Mutating a minibinder against a bacterial DUF4286 protein

The target was a bacterial DUF4286 domain-containing protein.

Target sequence: MNLSPVYYEVNIEVQKDIYEEYMAWLQAHIQKMLAIPGFEKADLSEKNARGKYQLVVLYQLASKDYLDQYFENHAPLMRQEAFTRFGEKVKIERRILEA

Starting minibinder: SVEEAMAKGLELFREIRKMFERLDEIVEEEAEKEESEEEKEEKREELDVEEVVIVSYTKNSPNLPSGVSLKSKSPRMLRIARRMLREVLRKVFN

In silico complex, binder last:
Amino acid sequence: MNLSPVYYEVNIEVQKDIYEEYMAWLQAHIQKMLAIPGFEKADLSEKNARGKYQLVVLYQLASKDYLDQYFENHAPLMRQEAFTRFGEKVKIERRILEA
Amino acid sequence: SVEEAMAKGLELFREIRKMFERLDEIVEEEAEKEESEEEKEEKREELDVEEVVIVSYTKNSPNLPSGVSLKSKSPRMLRIARRMLREVLRKVFN
């Protein structure tokens, strides 16, 4: 029986002056996310748009149920952690991508 | 160690950023040869290089690059970018 993976995409525009601090924080944050049940993989990429600093984290989860559990049990704290530290210096858009 | 892998990850992304800045300089040099702003923007789109995937993480893996996908409509720019990327990887991991 094959579970249907689901993807949680986080698109991040980060201000240049905090880029290195943000990247250090993000690497640690990704490890915290991967410890949450159902999270299997994270792909961190950087997009180039002529000087804009855009990052994408694509999380793969084993199933939609695991993603729902993340939103119910973990997401408020994880989002608060990012907002408390960086505030409006980062702009974040989130999408759910089903197979 | 985890600390060494994270430091290498930061160094990698720093060098990738420098690579993109250099590629953008090349694109701007070529675009400035055109006469109109419309022609310059068309040249920029033609020569643009886009990065897609740099690093994958799993629960039991250190923070290591898993692959890089370079994308451009220009075979010349792809050759240049691939050469630069090889130099970046050598610098960071050598």
């Amino acid at each position: 029986m094959n579970l249907s993976p689901v993807y949680y995409e986080v698109n991040i525009e980060v201000q240049k002056d905090i880029y290195e601090e943000y990247m250090a924080w993000l690497q640690a944050h990704i490890q915290k996310m991967l410890a949450i049940p159902g999270f299997e993989k994270a792909d961190l990429s950087e997009k180039n748009a002529r000087g804009k600093y855009q990052l994408v984290v694509l999380y793969q989860l084993a199933s939609k149920d695991y993603l729902d559990q993340y939103f119910e049990n973990h997401a408020p704290l994880m989002r608060q952690e990012a907002f408390t530290r960086f505030g409006e210096k980062v702009k974040i858009e989130r999408r759910i991508l089903e197979a | 160690s985890v600390e060494e892998a994270m430091a290498k990850g930061l160094e990698l992304f720093r060098e990738i950023r420098k690579m993109f800045e250099r590629l953008d300089e090349i694109v701007e040099e070529e675009a400035e040869k055109e006469e109109s702003e419309e022609e310059k923007e068309e040249k920029r789109e033609e020569l643009d290089v886009e990065e897609v995937v740099i690093v994958s993480y799993t629960k039991n893996s250190p923070n290591l690059p898993s692959g890089v996908s370079l994308k451009s409509k220009s075979p010349r720019m792809l050759r240049i970018a691939r050469r630069m990327l090889r130099e970046v990887l050598r610098k960071v991991f050598n």

Every structure and outcome here was predicted by computation, and none was measured.

1. R14->L/F20->I, both in the binder's first helix, was predicted to bind far worse than the starting design, which remained the incumbent. Binder R14 had formed a salt bridge with target E20, and binder F20 had rested against target N48. The mutant could not be placed reliably on the target, so its contacts were unknown. Leucine cannot pair with a carboxylate and isoleucine lacks a broad aromatic face, so either mutation could have been responsible.

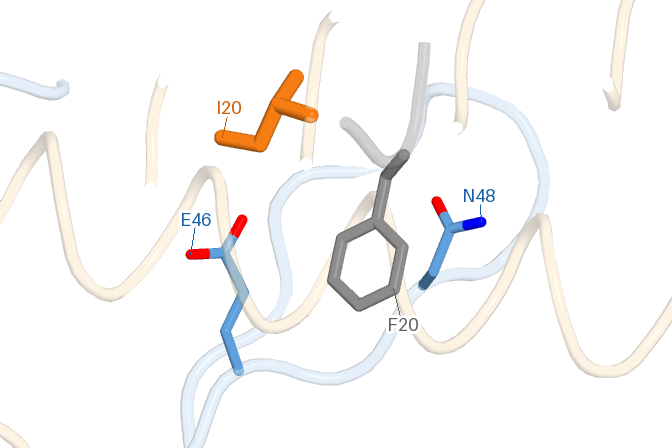
Binder F20->I laid onto the earlier pose, with the old side chain gray, the new one orange, and target E46 and N48 blue. Dashes in these pictures mark polar contacts in a single prediction; the text follows the consensus of the predictions, so the two can differ.

2. V55->A, in the binder's first strand, came out level with the incumbent in the prediction and was not kept. Alanine preserved the backbone hydrogen bond to target L44, although binder M6 and Y57 lost their hydrogen bonds to target Q27. Strands pair through main-chain atoms, which may explain why a smaller side chain was tolerated.

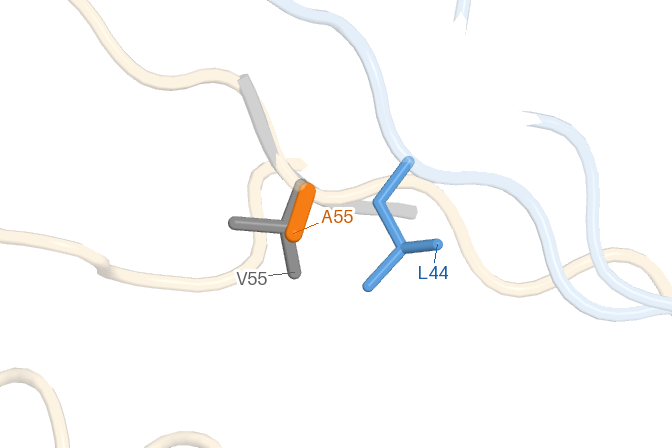
Binder V55->A beside target L44.

3. R17->L/V53->A, in the first helix and first strand, left predicted affinity about unchanged, and the incumbent stayed. Binder L17 gave up arginine's salt bridge with target E46 but lay against target Y19 and Y53. Binder A53 made a backbone hydrogen bond with target E46, and binder D24 replaced E41 as the salt-bridge partner of target R50. The positive charge at 17 thus seemed dispensable, at least in this combination.

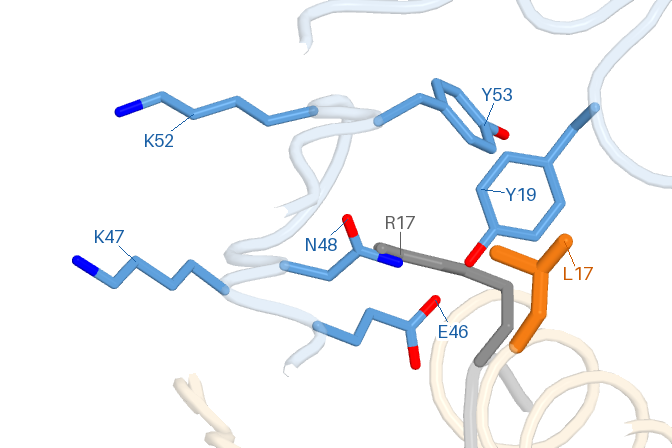
Binder R17->L among target Y19, E46, N48 and Y53.

4. V52->F/Y57->R, both in the first strand, was expected to reduce affinity sharply and was dropped. Binder V52 had only grazed the target, whereas Y57 had hydrogen-bonded to target Q27 and nestled against I30, A42 and L44. No dependable model of the new complex emerged. Putting a charge on that nonpolar patch was a plausible cause, but the added bulk at 52 could not be excluded.

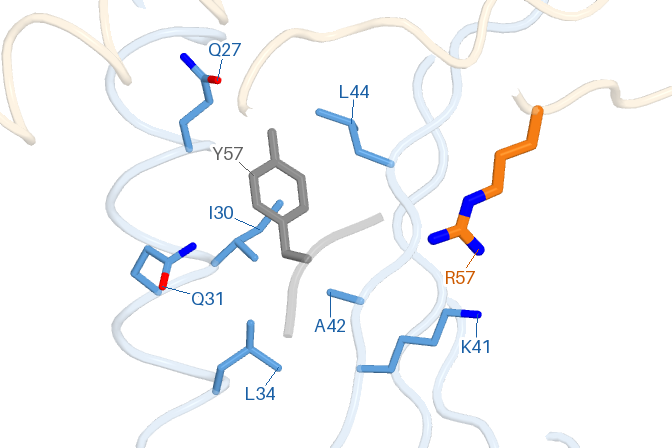
Binder Y57->R superimposed on the earlier pose, near target Q27, I30, A42 and L44.

5. R17->E was predicted to destabilize the complex severely and was rejected. The arginine had paired with target E46 and touched target Y53, while the glutamate variant found no convincing position on the target. Since neutral leucine had been tolerated in design 3, repulsion from acidic target residues such as E46 was a likelier explanation than the missing salt bridge alone.

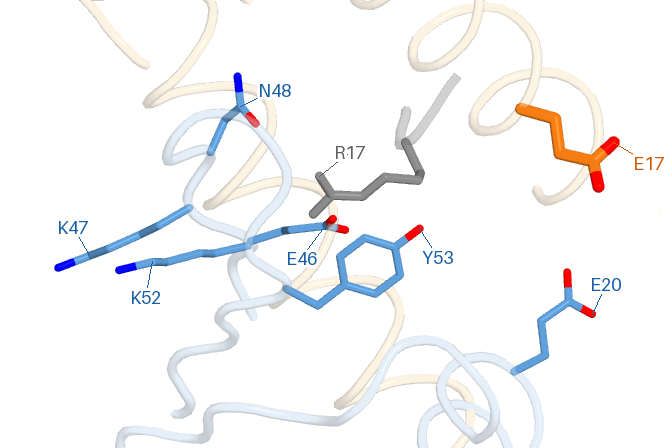
Binder R17->E laid onto the earlier pose, with target E20, E46 and Y53.

6. R17->K/V53->F came out behind in the prediction, leaving the incumbent in place. Despite its charge, binder K17 made no salt bridge with target E46 and instead met target Y19 and Y53, as leucine had. Binder F53 pressed against target E46 and bonded to its backbone, while binder M6 lost its hydrogen bond to target Q27. The resemblance to design 3 cast suspicion on the large ring at 53, although neither mutation was tested alone.

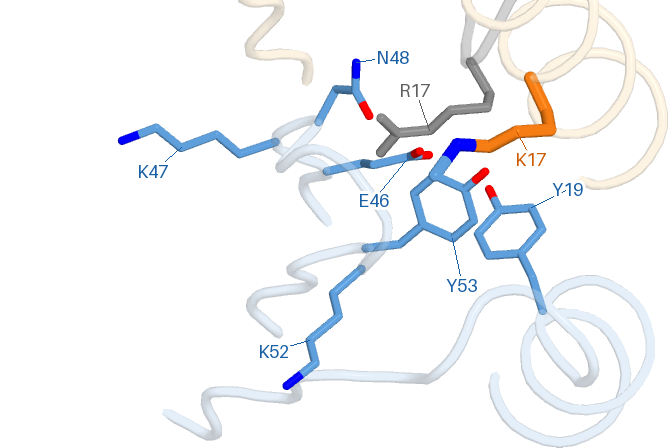
Binder R17->K near target Y19, E46 and Y53.

7. F20->H, in the first helix, was predicted to bind far better and became the incumbent. Phenylalanine had simply leaned on target N48. Histidine kept that contact, reached target A49 and hydrogen-bonded to the backbone of target R50. Binder D48 and E50 also engaged this loop, while binder M6 and Y57 lost touch with target A28 and L44, respectively. Histidine offers a flat ring with polar nitrogens, which probably suited the loop's exposed backbone better than pure hydrocarbon did.

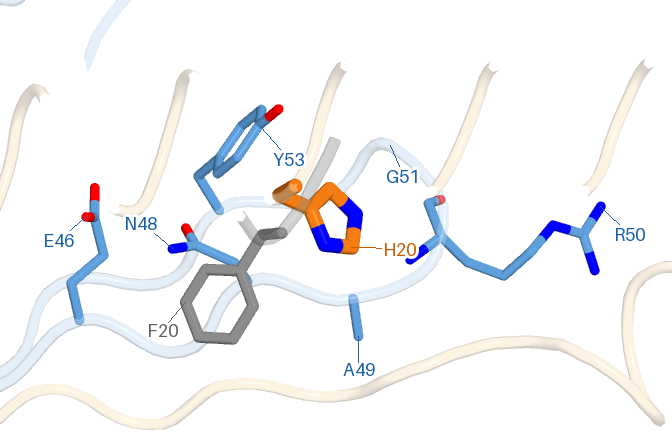
Binder F20->H with target N48, A49, R50 and G51.

8. L10->S, also in the first helix, was expected to reduce affinity relative to the new incumbent and was discarded. The leucine had covered M23, A24 and Q27 on a target helix, whereas serine made only a hydrogen bond to Q27. That bond apparently did not repay the packing lost with so short a side chain.

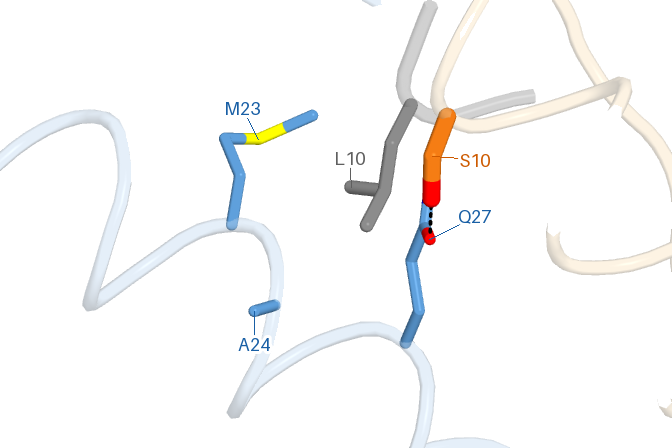
Binder L10->S facing target M23, A24 and Q27.

9. E51->L, in the first strand, made no clear difference to predicted binding and was not adopted. The backbone hydrogen bond to target N48 survived, but the packing against that residue did not. Elsewhere, binder H20 gained a hydrogen bond to the same residue's backbone, and binder R17 lost its packing with target E46. As at position 55, the main chain seemed to matter most.

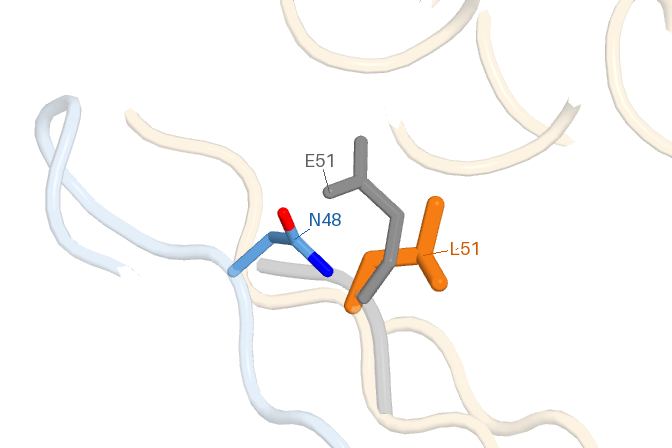
Binder E51->L next to target N48.

10. V53->H came out far behind in the prediction and was set aside. In the incumbent, binder V53 made a backbone hydrogen bond with target E46. Histidine retained it and added packing and further hydrogen bonding there. However, binder R17 and E51 lost their packing with target E46 and N48, and binder Y57 lost its hydrogen bond to target Q27 while regaining contact with L44. Together with design 6, this suggested that a ring at 53 disturbed the wider interface even as it added local contacts.

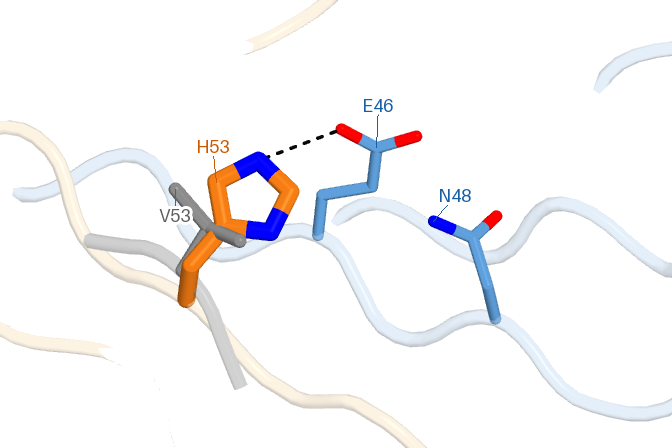
Binder V53->H with target E46 and N48.

11. Y57->H was predicted to bind about as well as the incumbent, which was retained. Histidine still lay against target Q27 and I30 and kept the backbone bond with target A42, though it no longer packed there. Its side-chain hydrogen bond went to target Q31 instead of Q27. A smaller polar ring could apparently do much of tyrosine's job.

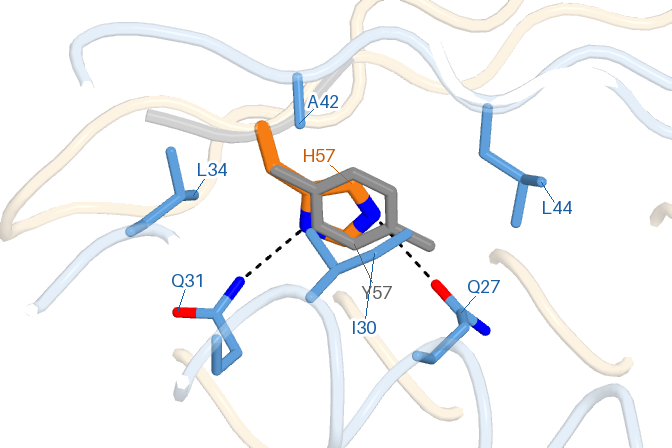
Binder Y57->H among target Q27, I30, Q31 and A42.

12. E50->D/Y57->R, both in the first strand, was predicted to destabilize the complex greatly and was not carried forward. Binder E50 had formed a salt bridge with target K47 and touched target A49, but the shorter aspartate held no lasting contact. Binder R57 lost tyrosine's packing, and its backbone paired with target L44 instead of A42, suggesting that the strand had slipped. Arginine at 57 had now appeared in two poor predictions, though always alongside another mutation.

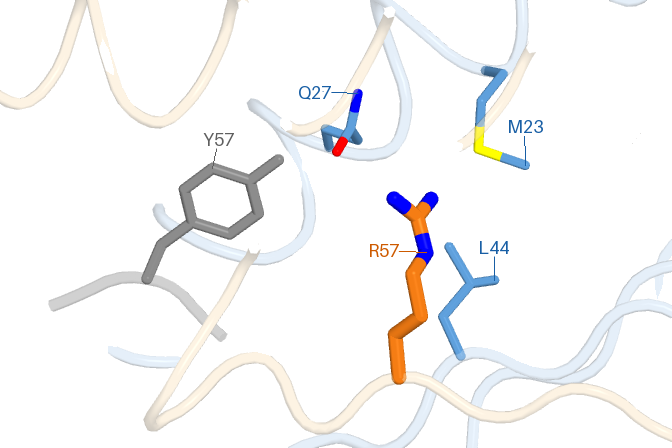
Binder Y57->R near target M23, Q27 and L44, with the old binder laid onto the new pose.

13. F13->V, in the first helix, was predicted to bind worse, so the incumbent stood. The phenylalanine had spanned M23 on the target's helix and L44 and E46 on its strand, whereas valine reached only M23. Binder L10 and R17, a helical turn to either side, lost packing too. The large ring probably helped seat this whole face of the binder helix.

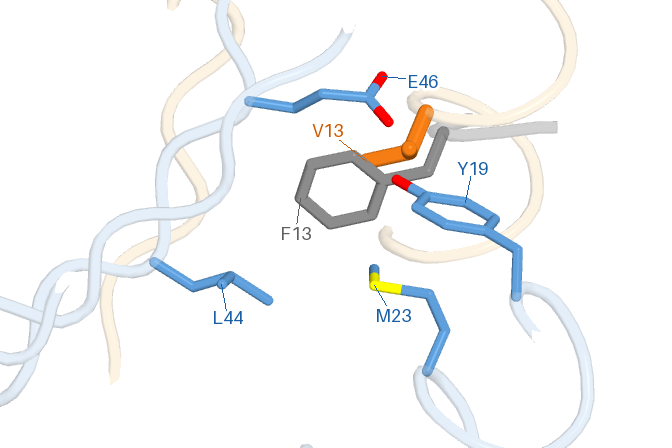
Binder F13->V with target Y19, M23, L44 and E46.

14. K59->Q, in the loop after the first strand, was expected to leave affinity much the same and was not kept. The lysine had rested on target L34 and hydrogen-bonded to the backbone of target F39. Glutamine merely brushed target L34, A35 and E40, suggesting that lysine's contacts at this edge of the interface contributed little.

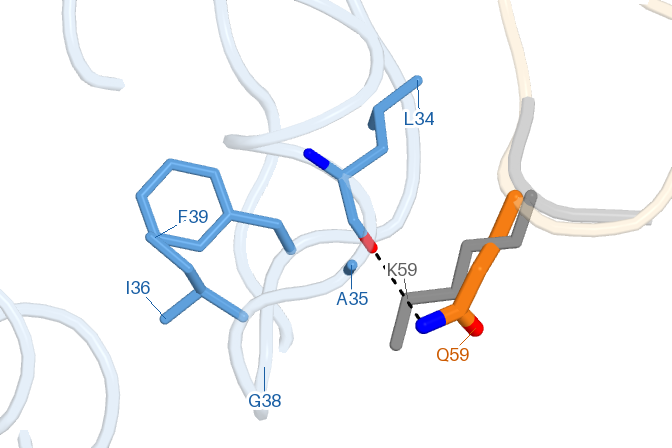
Binder K59->Q near target L34, A35 and F39.

15. E41->L/K59->Y, in the second helix and the loop after the first strand, fell far behind in the prediction and was dropped. Binder L41 lost glutamate's salt bridge with target R50. Binder Y59 took up contacts with target I30 and A42, the site held by Y57 in the incumbent, and the binder shifted, pulling L10 off target M23 and Q27 and F13 off target L44. The new tyrosine may have competed for that site, although the lost salt bridge could also have mattered.

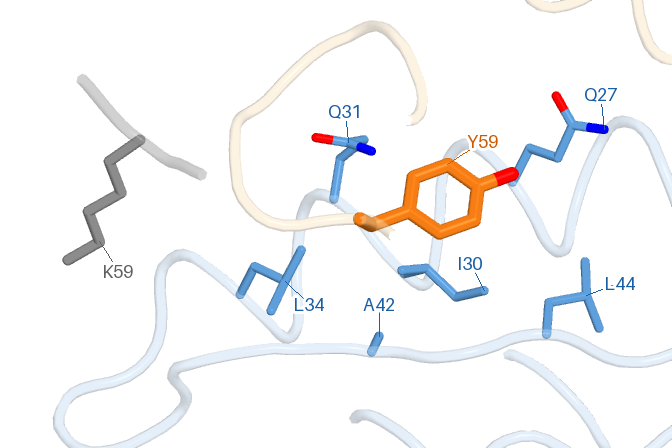
Binder K59->Y near target I30, L34 and A42, with the old binder superimposed on the new pose.

16. L10->Q/E51->I was expected to enhance affinity and became the incumbent. Binder Q10 stayed against target A24 and Q27 but released M23, while binder I51 kept only the backbone bond with target N48. These contacts did not explain the gain. Glutamine is long enough to preserve packing that serine lost, and isoleucine favors strand conformations more than glutamate or leucine does, so either mutation or both might have helped.

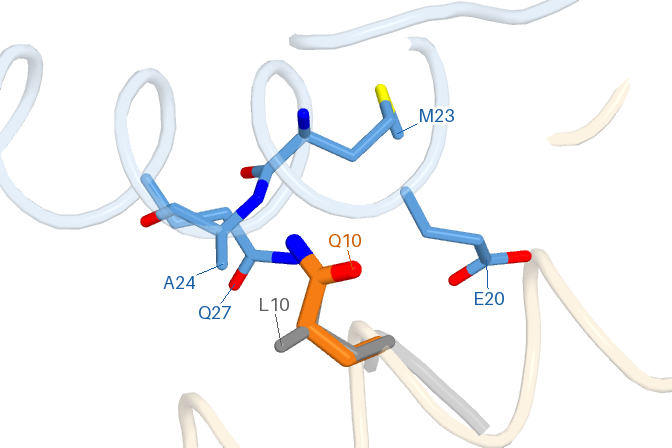
Binder L10->Q facing target E20, M23, A24 and Q27.

17. T58->H, at the end of the first strand, had no clear effect on the predicted stability of the complex and was not adopted. Histidine lay against target K41, as threonine had. Neighboring binder K59 gained hydrogen bonds to the backbones of target L34 and I36 and contact with target E40, but interactions at this edge again seemed to count for little.

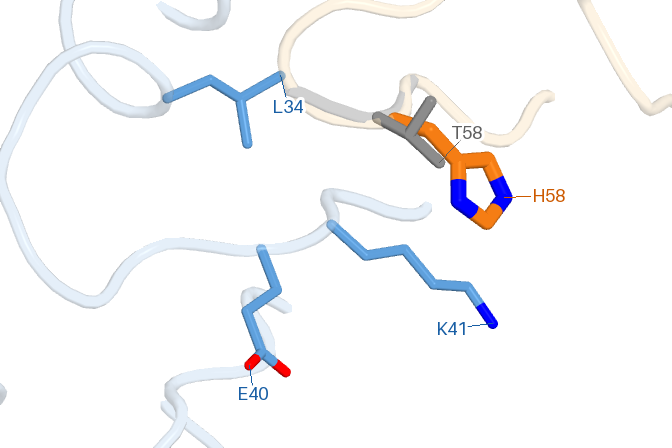
Binder T58->H with target L34, E40 and K41.

The best design overall was design 16, which carried L10->Q/F20->H/E51->I. It had a confidently modelled interface and was predicted to bind far better than the start.

Final sequence: SVEEAMAKGQELFREIRKMHERLDEIVEEEAEKEESEEEKEEKREELDVEIVVIVSYTKNSPNLPSGVSLKSKSPRMLRIARRMLREVLRKVFN

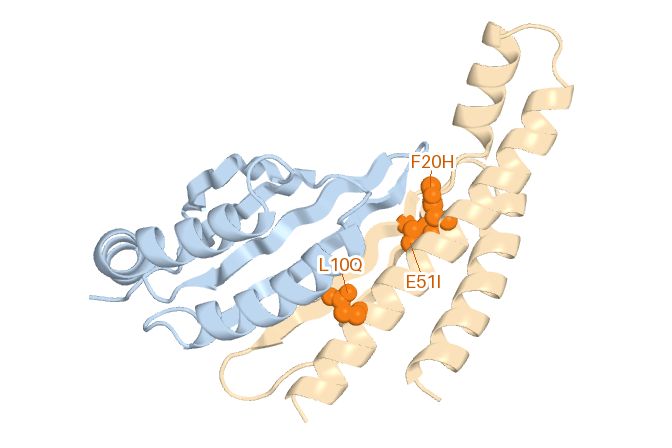
The whole final complex, with the target pale blue, the binder pale orange, and the side chains changed by L10->Q/F20->H/E51->I as orange spheres.

Against this target, the predictions favored a binder that paired one strand with the target's strand and laid a helix alongside. The backbones of binder residues 51, 53, 55 and 57 bonded to target N48, E46, L44 and A42. Position 51 accepted acidic or aliphatic side chains, while valine or alanine served at 53 and 55. Position 57 suited a polar ring, tyrosine or histidine, against target Q27 and I30. Acidic binder residues E41 and E50 complemented target R50 and K47, although their separate contributions were never isolated.

On the binder helix, the predictions favored histidine at 20, facing the target's N48 to R50 loop, the only gain traced to a single mutation. They also favored a large hydrophobic ring at 13 and a side chain at 10 long enough to pack against target A24 and Q27. The best design kept arginines at 14 and 17 opposite target E20 and E46, though leucine at 17 was tolerated alongside alanine at 53.

The clearest binder changes to avoid were a negative charge at 17, a ring at 53, and small side chains at 10 or 13. Arginine at 57 and tyrosine at 59 were suspect as well, on the weaker evidence of paired mutations. Extra local contacts brought no predicted benefit when the helix or strand lost its seating in the process.